Fitting a minibinder to an AsnC/Lrp ligand binding domain

A protein surface mixes oily side chains, charges and backbone groups, and a binder must repay the cost of stripping water from whichever it covers. Here that problem is posed by the transcription regulator AsnC/Lrp ligand binding domain-containing protein of Paenibacillus ginsengihumi, and the binder is a helical protein of 84 residues. All structures and outcomes below are computed, not measured.

Target: MYFDVEVEWAHMDAVAKALLAADETTNVYQMSGRPHLHVHALLDDQEHAERYVRQLRGIEGITSVQAEFLITRYKERGALLI

Starting binder: SRPLTPADYLEIVDIMYNMYREELEELAKEYGASEEEMKMVLYDMIFILINFPNDEELVEYVKEFLSDEQIEAIYELYREIANR

Predicted starting complex, target first:
Amino acid sequence: MYFDVEVEWAHMDAVAKALLAADETTNVYQMSGRPHLHVHALLDDQEHAERYVRQLRGIEGITSVQAEFLITRYKERGALLI
Amino acid sequence: SRPLTPADYLEIVDIMYNMYREELEELAKEYGASEEEMKMVLYDMIFILINFPNDEELVEYVKEFLSDEQIEAIYELYREIANR
């Protein structure tokens, strides 16, 4: 599952470390020139996905979390942005 | 049947790649995705089929990438694993 995470610039390094500390997180991509991290995670069901999002939203410096499936990203954005 | 873990989903992903390697490699080329990235896409498709089987819009997205045969294979693998 994919997450677009908006982060305050001052917190970028600390947030990236906190995301990678979560067992579910497989990859964190720091976007050059943008206050966003692209995050991939492996989740077992909808309830787990909701818990993961609540954990992310509790991290200091995160201003927004948007979750989607990779197939819906491709169809809506015209490209797979990993 | 028991709830699946990420390891169970990854087992289904690996079996599907062994069964449908050429088709999945062609799909990955269409996306410009690596094999590892395409496996994550397949994980999400399996997740949708198992957790949202009655969400017609999501299932239609999956059907644009996977054939009916491949979807049926996923459900068969799910039933086997969930009953272990």
């Amino acid at each position: 599952m994919y997450f677009d995470v908006e982060v305050e610039w001052a917190h970028m390094d600390a947030v990236a470390k906190a995301l990678l500390a979560a067992d579910e997180t497989t990859n964190v991509y720091q976007m050059s020139g943008r206050p966003h991290l692209h995050v991939h995670a492996l989740l077992d069901d909808q309830e787990h996905a909701e818990r993961y999002v609540r954990q992310l939203r509790g991290i200091e410096g995160i201003t927004s979390v948007q979750a989607e499936f990779l197939i819906t990203r491709y169809k809506e954005r015209g490209a797979l942005l990993i | 049947s028991r709830p699946l873990t990420p390891a169970d989903y990854l087992e289904i992903v690996d079996i599907m790649y062994n069964m449908y390697r050429e088709e999945l490699e062609e799909l990955a080329k269409e996306y410009g995705a690596s094999e590892e990235e395409m496996k994550m896409v397949l994980y999400d498709m399996i997740f949708i089929l198992i957790n949202f089987p009655n969400d017609e819009e999501l299932v239609e997205y999956v059907k644009e990438f996977l054939s009916d045969e491949q979807i049926e294979a996923i459900y068969e693998l799910y039933r086997e694993i969930a009953n272990r």

Each mutant is made from the running best, initially the starting binder, and compared with it.

What happens when the binder takes P to N at position 3 and Y to I at position 61?

Result: The pair is predicted to stabilize the complex and becomes the running best. Loop position 3 makes no lasting contact either way. In helix 3, isoleucine keeps tyrosine's contacts with target I71 and K75 but leaves T72, while binder V41 gains target I71. A compact hydrophobe may fit more easily, though neither change is tested alone.

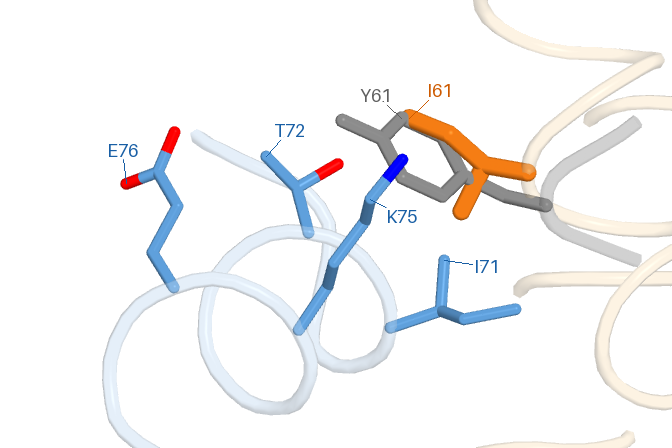
Y to I at position 61 beside target I71, T72 and K75, with the old side chain gray, the new one orange and target residues blue. Dashes in these pictures mark polar contacts in a single prediction; the description keeps to bonds found in a majority of the models.

How does F to M at position 52 fare?

Result: The calculation favors it, and it is carried forward. Both loop residues lie against target Q46 and F69, but binder F47 now also reaches target M1 and Q46. Flexible methionine may let that nearby ring settle.

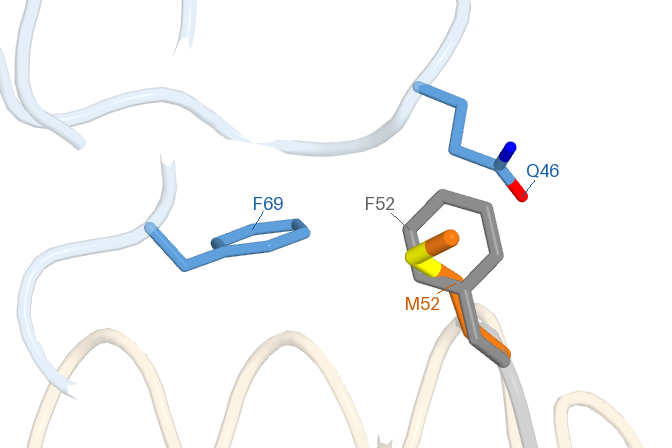
F to M at position 52, with target Q46 and F69.

What does D to K at position 44 do?

Result: It is strongly disfavored by the calculation. Binder D44, in helix 2, hydrogen-bonds to the backbone of target M1 and L70 and rests against F69 and L70. With lysine, no reliable bound arrangement emerges. A long, positive side chain probably cannot replace a short hydrogen-bond acceptor.

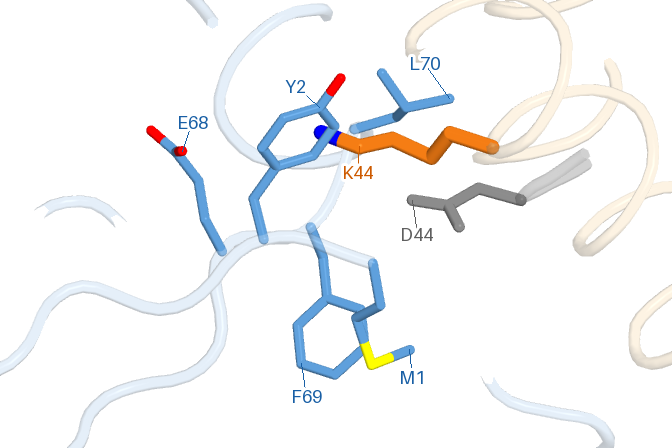
D to K at position 44, near target M1, F69 and L70.

What follows from Y to L at position 43 with L to T at position 58?

Result: The pair is computed to be highly unfavorable, and the binder's placement becomes uncertain. Binder Y43 lies against target L42 and hydrogen-bonds to the L43 backbone, while binder L58 meets target F69. Leucine lacks the hydroxyl and threonine offers less nonpolar surface; either could be responsible.

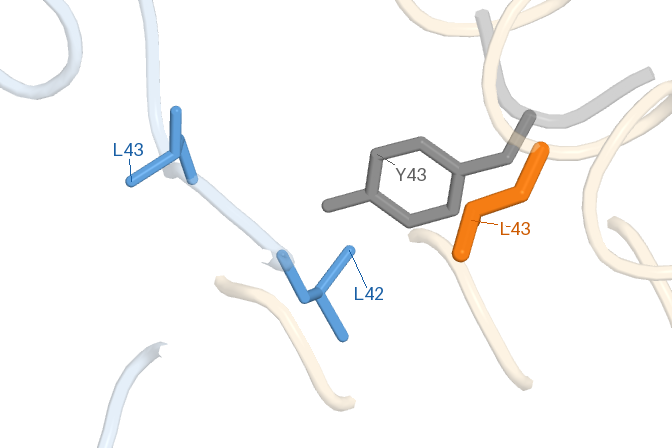
Y to L at position 43, with target L42 and L43.

How does the complex respond to E to L at position 37?

Result: The calculation is essentially indifferent, so the running best stands. In helix 2, leucine keeps glutamate's contact with target L80 and adds L70. Binder V41 meanwhile trades target I71 for L70, so the packing may be more rearranged than improved.

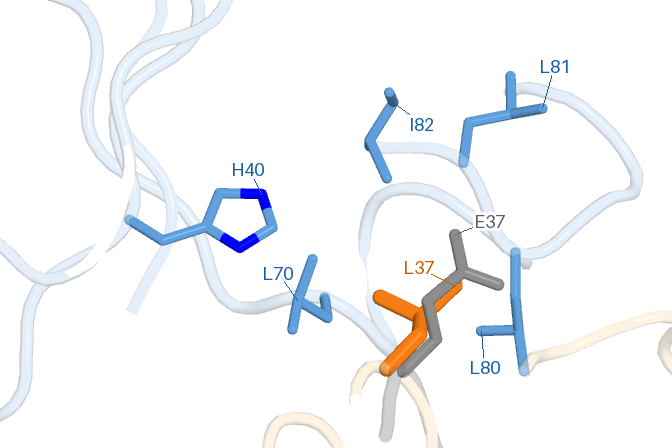
E to L at position 37, near target L70 and L80.

What is the effect of N to A at position 51?

Result: It is predicted to destabilize the complex greatly. Alanine still touches target D45 from the end of helix 2, but binder F47 loses target M1 and Q46. The amide may help organize this corner, although the contacts only partly explain so large an effect.

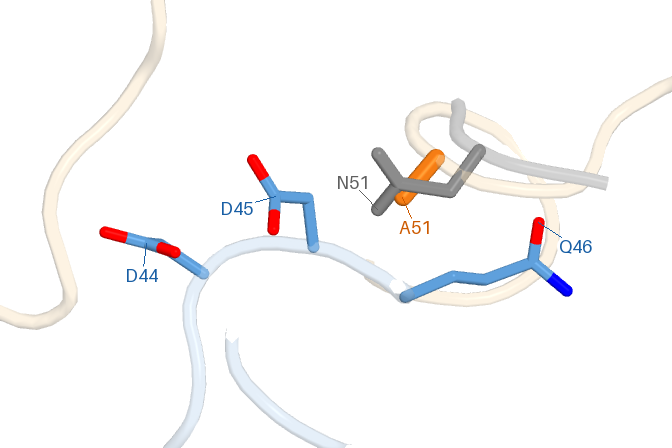
N to A at position 51, beside target D44, D45 and Q46.

Where does E to A at position 36 lead?

Result: It is computed to be about neutral and is not kept. Neither side chain engages the target steadily from this part of helix 2, and a new contact between binder M40 and target H40 brings no evident benefit.

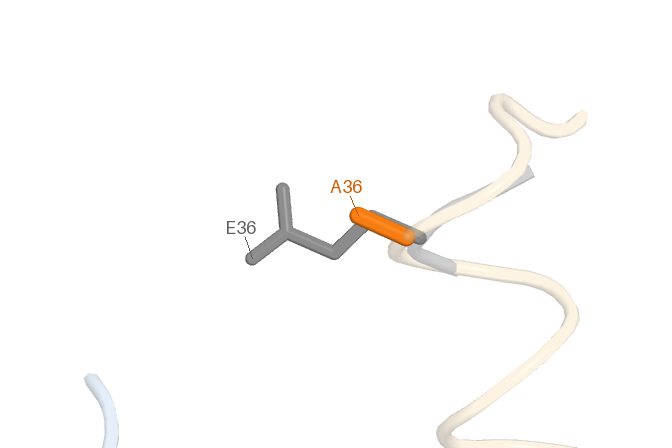
E to A at position 36, with no target residue close enough to draw.

What comes of F to K at position 47 with M to P at position 52?

Result: The calculation heavily disfavors this mutant and finds no dependable way to seat it. Binder F47 nestles among target M1, L43, D44, D45, Q46 and F69, with binder M52 alongside. Lysine could bury a charge and proline could distort the loop, but their effects cannot be separated.

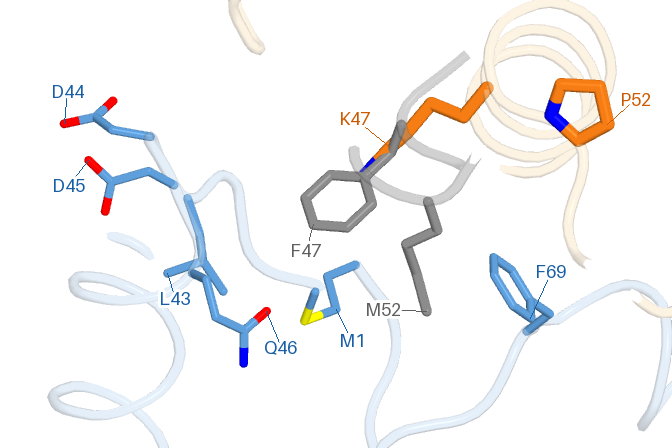
F to K at position 47 and M to P at position 52, with target M1, L43 to Q46, and F69.

How do M to L at position 40 and N to H at position 51 fare together?

Result: They are computed to be unfavorable. In helix 2, methionine only grazes target L70, and leucine only brushes H40, L42 and L70. Histidine keeps target D45 and adds a hydrogen bond to the target D44 backbone. These contacts do not explain the loss, and a new hydrogen bond evidently guarantees no gain.

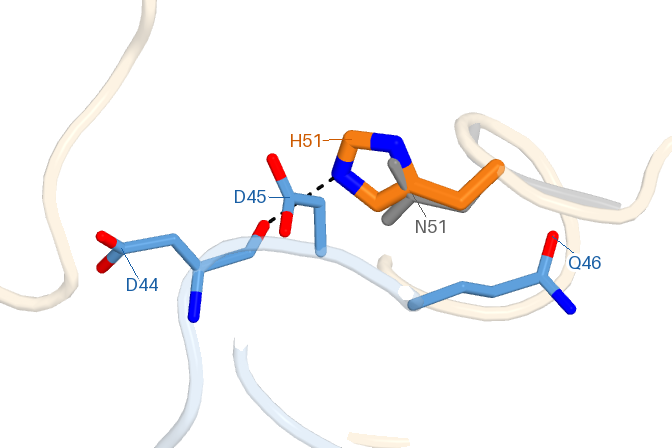
N to H at position 51, near target D44, D45 and Q46.

What happens with P to A at position 6 and Y to Q at position 9?

Result: This mutant is favored by the calculation and becomes the running best. In helix 1, alanine keeps proline's contact with target L42 and adds a hydrogen bond from its own backbone to target D44, plausibly through the NH that proline lacks. Glutamine preserves tyrosine's bond to that residue's backbone without the ring's packing. The credit belongs to the pair.

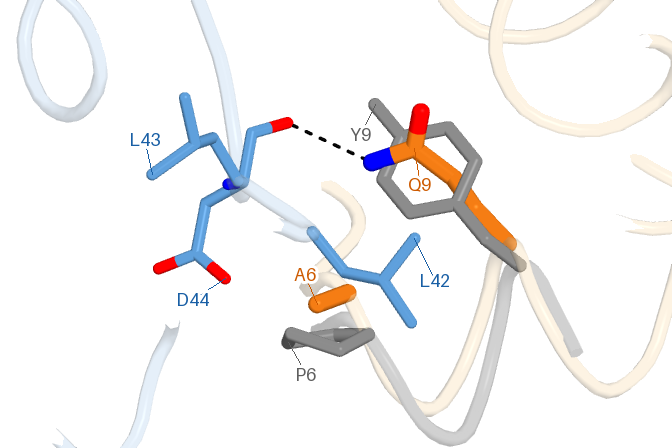
P to A at position 6 and Y to Q at position 9, with target L42, L43 and D44.

What does D to W at position 44 do?

Result: A large destabilization of the complex is predicted, with no trustworthy binding geometry. Like lysine, tryptophan is much larger than aspartate and probably cannot reproduce its hydrogen bonds to the backbone of target M1 and L70.

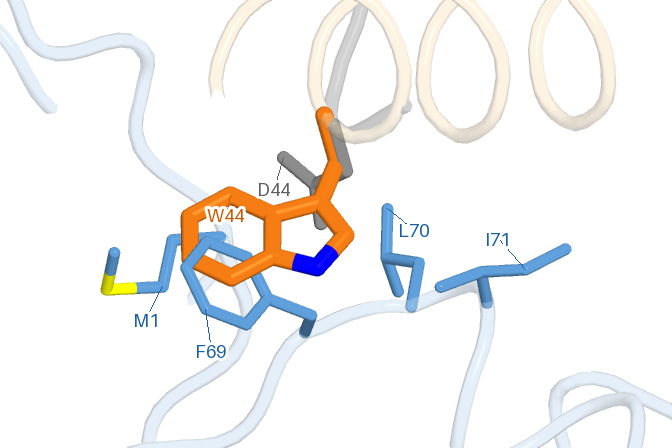
D to W at position 44, laid onto the earlier design's pose near target M1, F69, L70 and I71.

What follows from F to H at position 47 with I to E at position 61?

Result: The pair is strongly disfavored by the calculation. Histidine hydrogen-bonds to the target L43 backbone but loses phenylalanine's contacts with target M1, D44 and Q46. Glutamate bonds to target T72 but gives up isoleucine's contacts with I71 and K75. Together, the polar gains seem not to repay the lost packing.

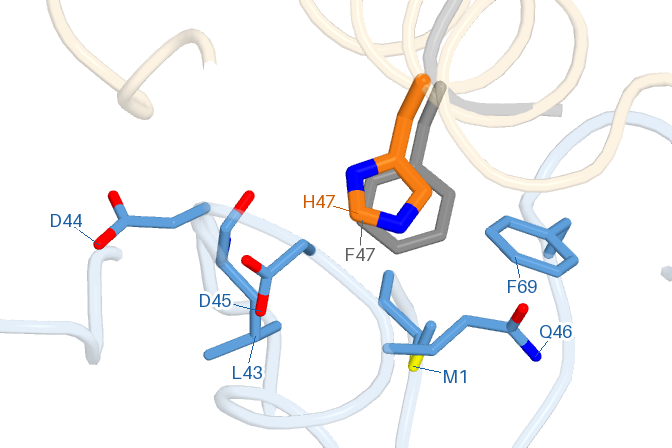
F to H at position 47, among target M1, L43 to Q46, and F69.

How does the complex respond to Y to F at position 43 with M to F at position 52?

Result: The calculation disfavors the combination. Binder F43 still meets target L42 but has no hydroxyl to bond to the L43 backbone. Binder F52 keeps target Q46 and F69, yet reverses an earlier favorable change. Both may contribute.

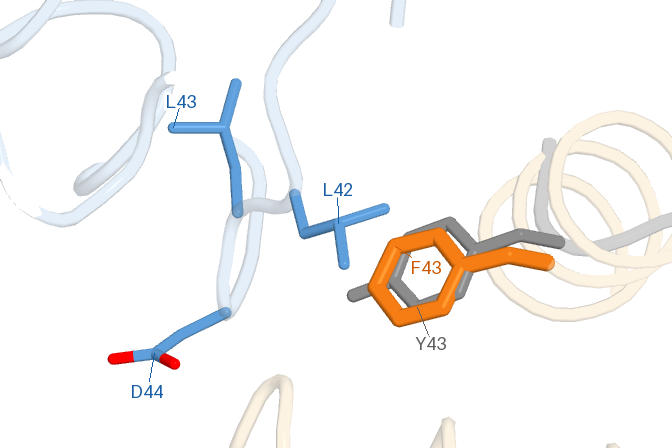
Y to F at position 43, beside target L42, L43 and D44.

What comes of V to E at position 41 with D to F at position 44?

Result: The mutant is computed to be very unfavorable, and its position on the target is unresolved. Glutamate puts a charge where valine, in helix 2, meets target I71 and Y74, while phenylalanine cannot make aspartate's hydrogen bonds. Since other replacements of binder D44 do as badly alone, this says little about position 41.

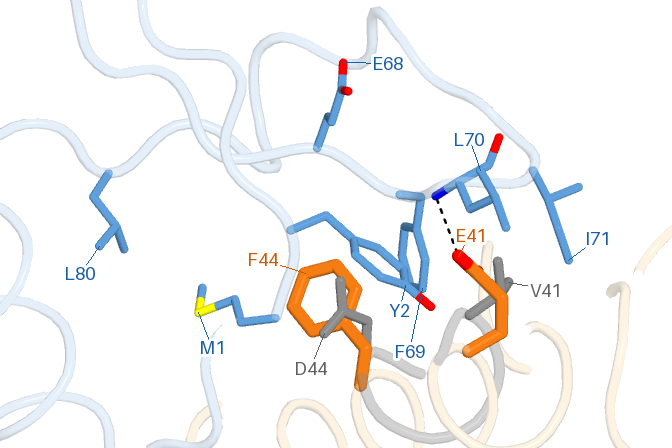
V to E at position 41 and D to F at position 44, near target M1, F69, L70, I71 and L80.

What is the effect of L to Y at position 4?

Result: It is predicted to destabilize the complex. Both side chains merely skim target D44 from the binder's opening loop, so the contacts offer no explanation.

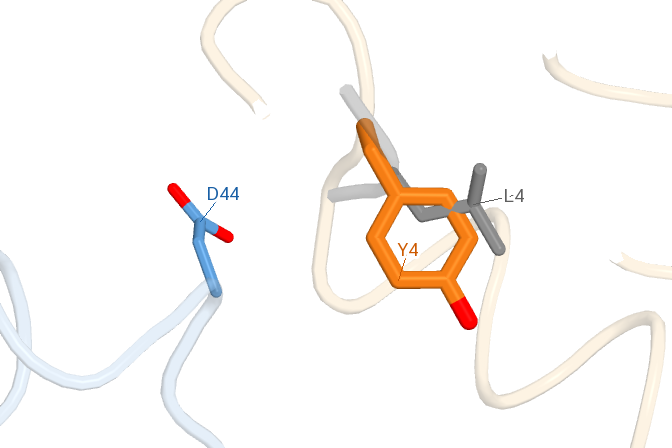
L to Y at position 4, with target D44.

Where does L to Y at position 10 lead?

Result: The predicted stability hardly moves, and the running best stays. Either side chain rests against target L42 from helix 1, and binder A6 gains target L43. Leucine apparently supplies enough nonpolar surface already.

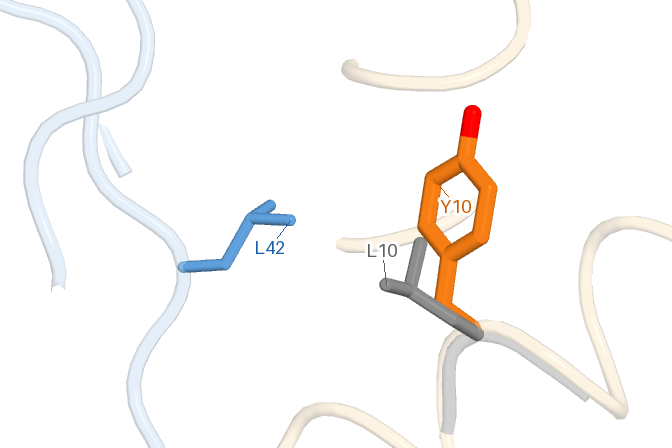
L to Y at position 10, beside target L42.

The overall best carries P to N at position 3, P to A at position 6, Y to Q at position 9, F to M at position 52 and Y to I at position 61. The calculation favors it greatly over the start and models its interface with confidence.

Final binder: SRNLTAADQLEIVDIMYNMYREELEELAKEYGASEEEMKMVLYDMIFILINMPNDEELVEIVKEFLSDEQIEAIYELYREIANR

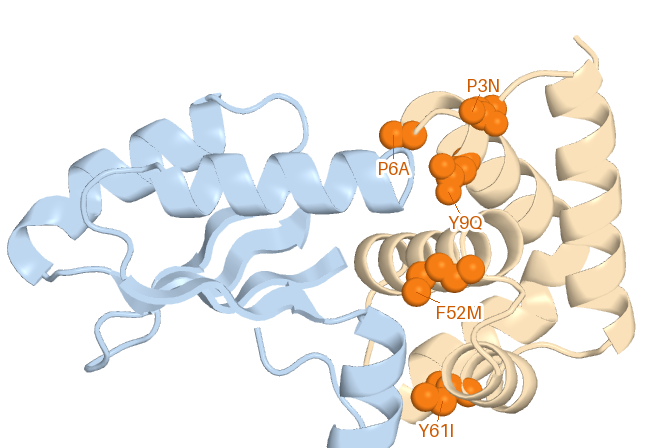
The final complex, with the target pale blue, the binder pale orange and side chains that differ from the start as orange spheres.

The predictions favor a binder that combines hydrogen bonds to the target's backbone with close nonpolar packing. The clearest preferences are aspartate at binder position 44, bonding to target M1 and L70, and asparagine at 51, which in the final model meets target D45 and bonds to the target D44 backbone. Flexible methionine is preferred at 52, against target Q46 and F69. Paired changes suggest keeping phenylalanine at 47 beside target F69, hydroxyl-bearing tyrosine at 43 by target L42 and L43, a compact hydrophobe at 61 against target I71 and K75, and alanine at 6 with glutamine at 9 facing target D44.

They argue against bulky or positive residues at binder position 44, alanine at 51, tyrosine at 4 and, less certainly, polar replacements at 47 and 61. The changes tried at 10, 36 and 37 bring no clear predicted gain.